# Mutating a nanobody against the ribonuclease P protein of Francisella tularensis

A phenylalanine on a helix marked the site, close to strands bearing leucines, lysine and arginine. The target was the ribonuclease P protein component of Francisella tularensis, and the binder was a 124-residue nanobody. Every structure and binding verdict here came from computation rather than experiment.

Target sequence: NILDKSEIQQAFDSVENKLRTLHFTFLLAKRNIKDPGLCVILTKKYIKKATKRNLCRRIIKESFLLHKDLLDHKSLIVLSKKT

Starting nanobody: QVQLQESGGGLVQAGGSLRLSCAASGRAISDFTVGWFRQAPGKEREFVAAVTSSGGTTYYADSVKGRFTISRDNAKNTVFLQMNSLKPEDTAVYYCAGDEDDILSRSAGYYDYWGKGTQVTVSS

Backbone model:
């Protein structure tokens, strides 16, 4: 489930785990309902081409949906990263 | 390697003021969103105040709003927490924390970089 604006700030305020890779930061946050949430924030500053940003969003969403049952009561936030 | 260091703690009487400093080495403090947290003995660490890396957004815990001011001085490579009208319940170890994203968070788990803390003691 895609997080709305109020859910996004709530997720940032409840981060439990953080994983940094070369291009992305992944945040795992507590969520009070079983159905997991997803937020993908990819900026033009770090990923300049819109087609590339859209490809990344699609891959992330597909992986999230495939593995939803590992994420009960969690929100996943994916941020593009300054390298 | 990023290193954060707090300073400015000490003993002060109720009603008094202190200014805490958070300095960064290894990188410019302007690269970081900075948060201040505090922890009293036997209590959980709690959010105090934060300022985004861009400086455009500040946020304060309700318990300190109107009394504390967070500010950034990038020329001095420092973030300050001005604490006025101090109360005994403000007694705690104060920690500065930093994160590379321009996103404010009240969660300690969001921040990657932490100082070792500075003791603030407010006597009645």
């Amino acid at each position: 489930n895609i997080l709305d604006k109020s859910e996004i700030q709530q997720a940032f305020d409840s981060v439990e785990n953080k994983l940094r890779t070369l291009h992305f930061t992944f945040l795992l946050a507590k969520r009070n309902i079983k159905d997991p949430g997803l937020c993908v924030i990819l900026t033009k500053k770090y990923i300049k081409k819109a087609t590339k940003r859209n490809l990344c969003r699609r891959i992330i969403k597909e992986s999230f949906l495939l593995h939803k049952d590992l994420l009960d009561h969690k929100s996943l936030i994916v941020l593009s990263k300054k390298t | 390697q990023v290193q954060l260091q707090e300073s400015g703690g000490g003993l002060v009487q109720a009603g008094g003021s202190l200014r805490l400093s958070c300095a960064a080495s290894g990188r410019a403090i302007s690269d970081f969103t900075v948060g201040w947290f505090r922890q009293a003995p036997g209590k959980e660490r709690e959010f105090v105040a934060a300022v985004t890396s861009s400086g455009g957004t500040t946020y304060y815990a309700d318990s300190v709003k109107g009394r504390f001011t967070i500010s950034r001085d990038n020329a001095k490579n420092t973030v300050f927490l001005q604490m006025n009208s101090l109360k005994p319940e403000d007694t705690a170890v104060y920690y500065c924390a930093g994160d590379e994203d321009d996103i404010l968070s009240r969660s300690a788990g969001y921040y990657d970089y932490w100082g070792k803390g500075t003791q603030v003691t407010v006597s009645s």

Residues are numbered sequentially along each chain, without an antibody scheme. Each step mutated the template, meaning the best design so far.

The starting nanobody bound through CDR3 in the model. Its I103 and Y110 lay against target F12, while D99 and D112 formed salt bridges with target K18 and R20. Binder residues 104 to 107 hydrogen-bonded along the target from Q9 to V15.

## Step 1: D99N and I103V

The D99N/I103V variant was predicted to bind worse. Neutral N99 lost both salt bridges and only grazed target K18. The shorter V103 kept target F12 but no longer reached L79, and binder R106 lost its salt bridge to target D13. Either the missing charge or the missing carbon could have been responsible. The template stayed.

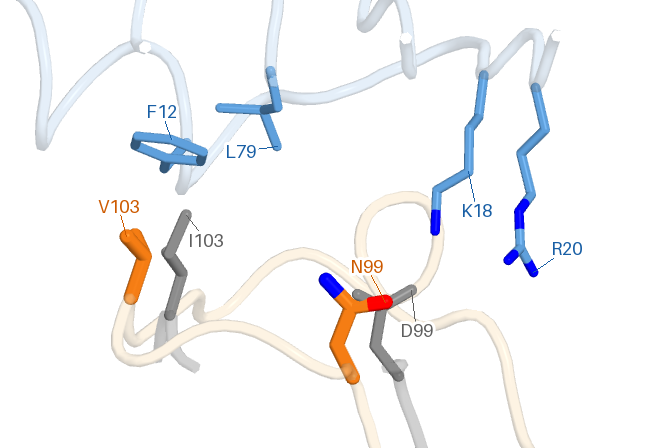
I103V and D99N near target F12, K18, R20 and L79, with old side chains gray, new ones orange and target residues blue. Dashes in these pictures mark polar contacts in a single prediction; the text goes by what most predictions agree on, which may be fewer bonds.

## Step 2: S53W and D101H

For the S53W/D101H variant, predicted binding improved. In CDR2, S53 had made no lasting contact, whereas W53 rested on target K45. In CDR3, D101 had only brushed target L79, but H101 packed against T25 and L79 and hydrogen-bonded to the S80 backbone. A ring plausibly suited that partly nonpolar patch better than a carboxylate, though the two mutations shared the credit. Target R20 lost its salt bridge with binder D99 and gained a hydrogen bond from Y113. This variant became the template.

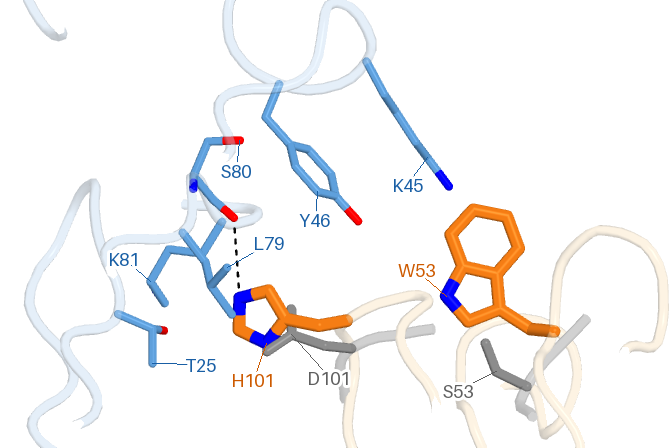
D101H and S53W with target T25, K45, L79 and S80.

## Step 3: D99E and Y113F

Carrying D99E and Y113F, the modelled complex appeared less stable than the template. E99 kept the salt bridge to target K18, but F113 lacked the hydroxyl and lost the hydrogen bond to R20. Binder H101 also slipped off target T25, and I103 off L79, although E100 gained a backbone hydrogen bond to Y46. The lost hydroxyl or a loop shifted by the longer acid could explain the decline. Neither mutation was kept.

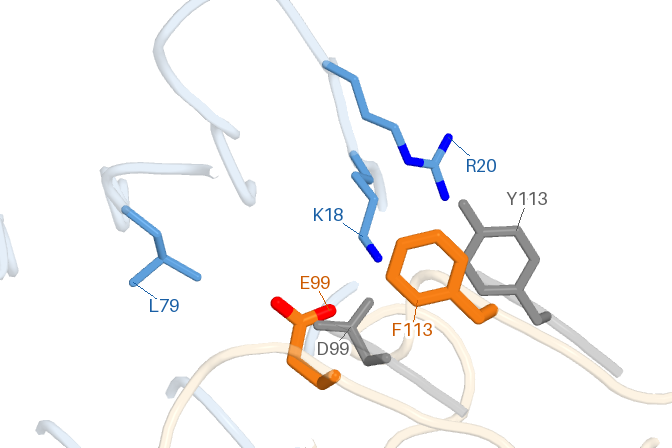
D99E and Y113F beside target K18, R20 and L79.

## Step 4: D31Q

The D31Q variant was predicted to bind about equally well. In CDR1, D31 had only skimmed target K82, and Q31 made no persistent contact, so little seemed at stake. Binder H101 lost its hydrogen bond to target S80 without evident cost. The template stayed.

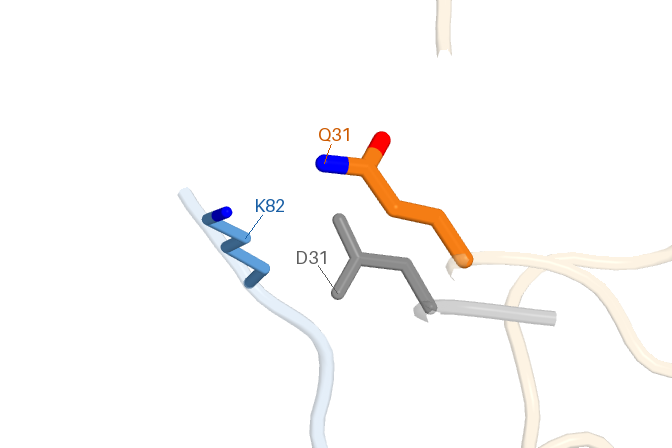
D31Q near target K82.

## Step 5: G109A

For the G109A variant, computed binding strengthened. G109 in CDR3 had scarcely reached target V15 and K18, while A109 packed against V15 and E16. Binder S107 also settled onto V15, though H101 lost its bond to target S80. The added methyl probably filled a small gap and may have stiffened the loop. G109A joined the template.

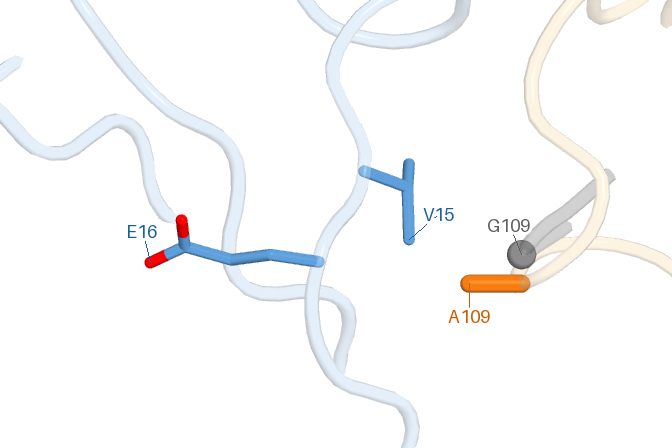
G109A against target V15 and E16.

## Step 6: A28P

With A28P, the modelled complex appeared about as stable as the template. Neither alanine nor proline at this CDR1 position held a contact with the target. Binder D112 stopped packing against target R20, with no clear effect. The mutation was not carried into the next step.

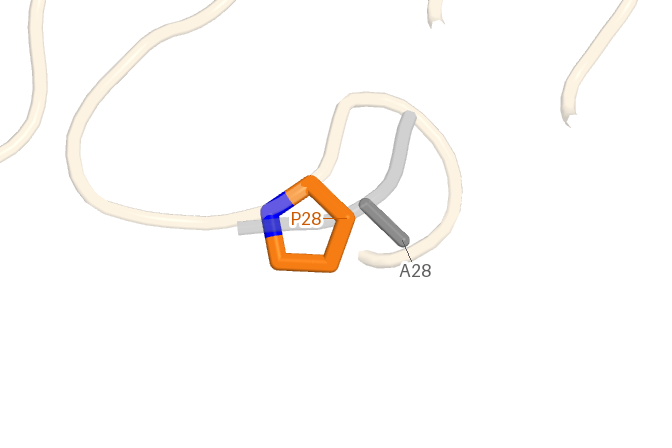
A28P, with no target residue close enough to draw.

## Step 7: Y59S, H101I and Y110L

The Y59S/H101I/Y110L variant was expected to bind worse. In the template, Y59 of CDR2 hydrogen-bonded to target D13, a contact serine did not make. H101 had hydrogen-bonded to target T25 and packed on T25, L79 and K81, whereas I101 retained only L79. L110 preserved the contact with target L27 and the backbone bond to K18 but lost F12. Binder I103 and D112 also lost packing on target L79 and R20, respectively. Each mutation removed a ring and some contact, so none could be singled out. All were dropped.

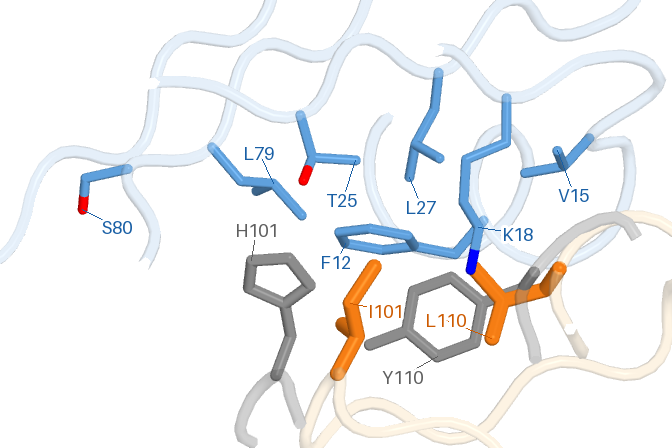
H101I and Y110L among target F12, K18, T25, L27 and L79.

## Step 8: F32Y

For the F32Y variant, predicted binding was essentially unchanged. This CDR1 position had no steady target contact with or without the hydroxyl. Binder I103 lost touch with target L79, suggesting that this contact was dispensable. The template stayed.

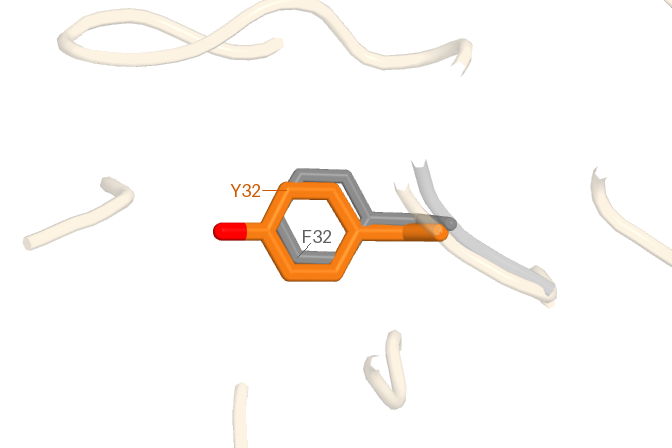
F32Y, with no target residue within drawing range.

## Step 9: E100W and S105Y

Carrying E100W and S105Y, the complex was predicted to be far less stable, and no reliable binding arrangement emerged. E100 had sat at the fringe, just reaching target K81 and K82, while S105 had hydrogen-bonded to the backbone of target F12. Both CDR3 positions gained large rings, and this step could not separate their effects. Both mutations were discarded.

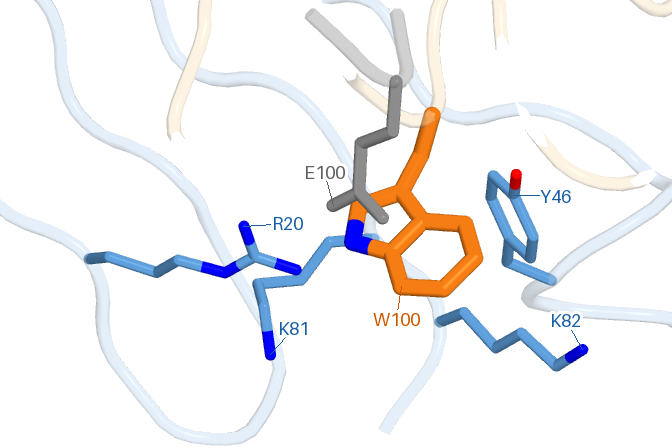
E100W near target R20, Y46, K81 and K82.

## Step 10: E100Y

The E100Y variant bound worse in the prediction. Y100 traded faint contacts with target K81 and K82 for equally faint ones with R20 and Y46, and binder H101 lost its packing on K81. Removing an acid near two lysines may have cost some longer-range attraction. The template kept E100.

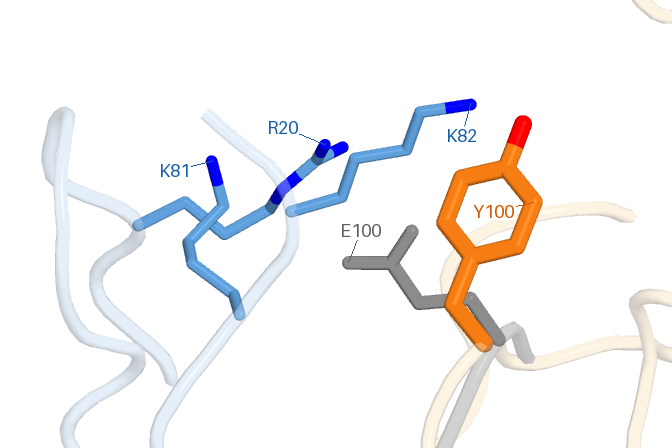
E100Y near target R20, K81 and K82.

## Step 11: S105Y

For the S105Y variant, predicted binding deteriorated sharply, and the nanobody could not be placed with confidence. Serine had approached closely enough to bond to the backbone of target F12, where a tyrosine ring probably had no room. This mutation alone sufficed for a collapse like that of step 9, leaving the effect of E100W unknown. S105 stayed.

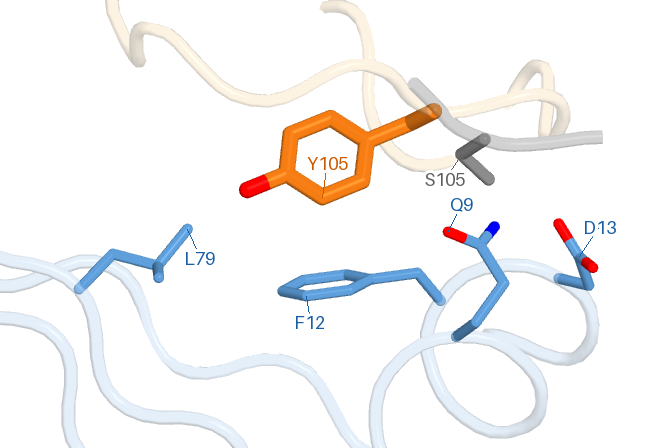
S105Y beside target Q9, F12, D13 and L79.

## Step 12: L104F and Y110G

With L104F and Y110G, the modelled complex appeared far less stable and had no trustworthy arrangement. L104 had bonded to target Q9 through its backbone, which phenylalanine could in principle also do. Glycine, however, removed the whole ring that had covered target F12 and L27. That seemed the likelier cause, though it was not isolated. The template stayed.

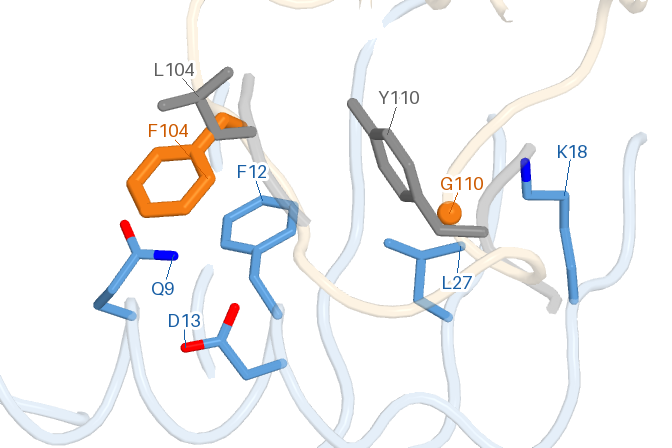
Y110G and L104F with target Q9, F12, K18 and L27.

## Step 13: I103Y, S107Y and Y110D

The I103Y/S107Y/Y110D variant was predicted to bind far worse, with no dependable placement. I103 and Y110 had covered target F12, L79 and L27, while S107 had nestled against D13 and V15 and bonded to the V15 backbone. The new tyrosines may have crowded the interface, and D110 would have put a charge against nonpolar side chains. None of the three was kept.

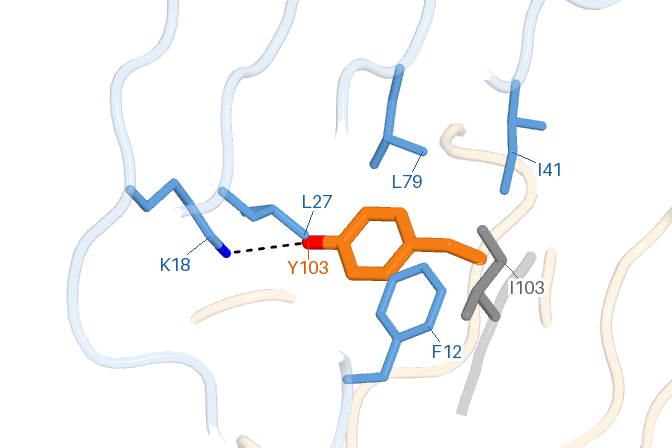
I103Y among target F12, L27, I41 and L79.

## Step 14: S105N

For the S105N variant, computed binding fell steeply, again without a credible complex. Asparagine is polar and only modestly larger than serine, yet it did not stand in for it at the backbone of target F12. Together with S105Y, this suggested a tight space suited to a short hydroxyl. The template kept serine.

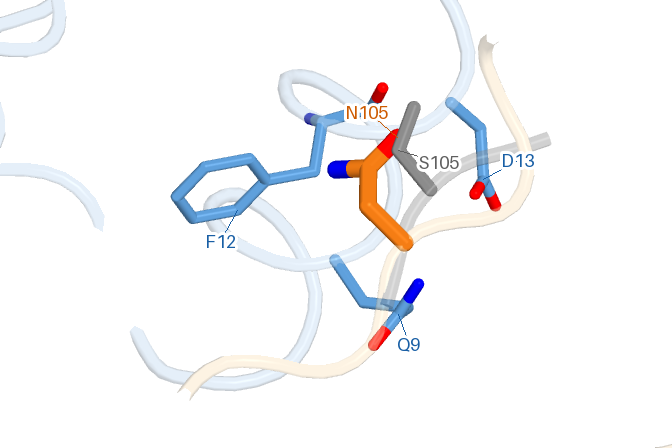
S105N beside target Q9, F12 and D13.

## Step 15: A28P, L104P and A108P

Carrying A28P, L104P and A108P, the modelled complex appeared more stable than the template. P104 kept the backbone hydrogen bond to target Q9, while positions 28 and 108 stayed clear of the target. Binder Y59 gained packing on Q9, and I103 lost target L79. These small shifts did not readily explain the gain. Since A28P alone had been neutral, the CDR3 prolines may have helped by holding the loop in its bound shape. This variant became the template.

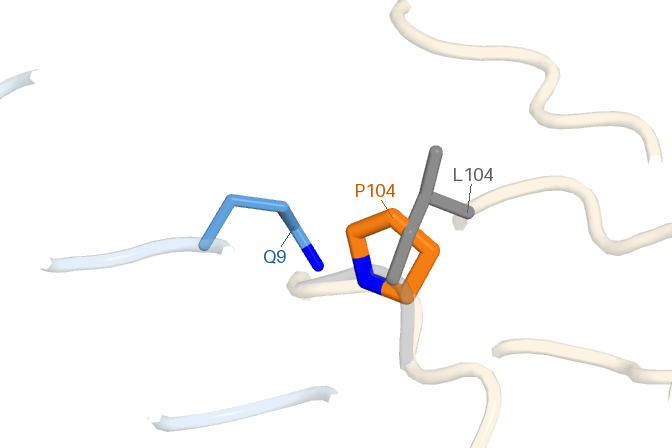
L104P next to target Q9.

## Step 16: I103K and Y110W

The I103K/Y110W variant was predicted to bind far worse. K103 still lay against target F12, and W110 kept the tyrosine's contacts while adding L79. However, binder H101 lost its hydrogen bond to target T25 and its packing on K81. A charge beside F12 or an oversized ring could have been responsible, and the extra contact did not compensate. The template stayed.

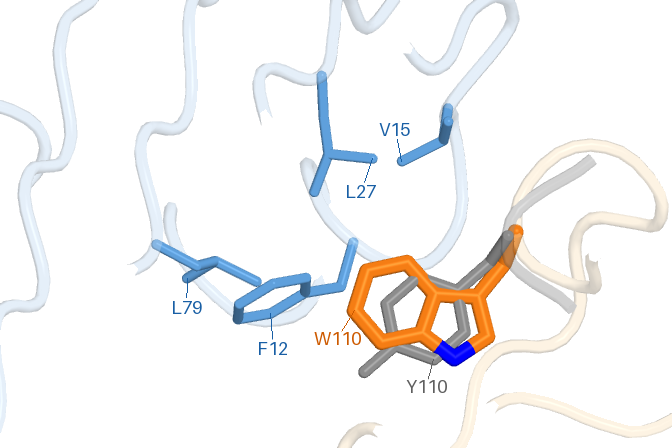
Y110W among target F12, V15, L27 and L79.

## The final design

The best design came from step 15 and carried A28P, S53W, D101H, L104P, A108P and G109A. It was predicted to bind far better than the starting nanobody, with a confidently modelled interface.

Final nanobody: QVQLQESGGGLVQAGGSLRLSCAASGRPISDFTVGWFRQAPGKEREFVAAVTWSGGTTYYADSVKGRFTISRDNAKNTVFLQMNSLKPEDTAVYYCAGDEHDIPSRSPAYYDYWGKGTQVTVSS

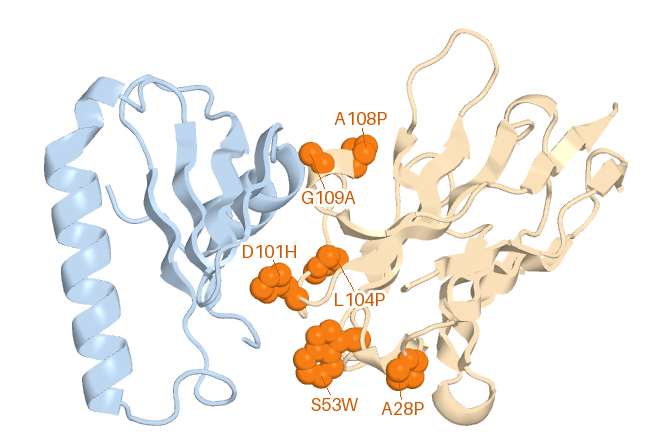
The final complex, with the target pale blue, the binder pale orange and side chains differing from the start as orange spheres.

## What this target wants

The predictions favored a CDR3 that covered target F12 with I103 and Y110, the tyrosine also reaching L27. Small side chains suited the closest approaches: S105 at the target's F12 backbone, and S107 and A109 at V15. Acids at binder 99 and 112 paired with target K18, with D112 also engaging R20. H101 combined packing and hydrogen bonding at target T25, L79 and K81, while binder R106 and Y59 held target D13. Prolines at 104 and 108 were favored as part of a group. W53 was carried along, but its contact with target K45 did not feature in the final interface.

The clearest thing to avoid, by these predictions, was a larger residue at binder 105. Tyrosine at 100 was also disfavored. Every variant that replaced I103 or Y110 fared worse, though always with other mutations present. The CDR1 mutations tried alone made little predicted difference.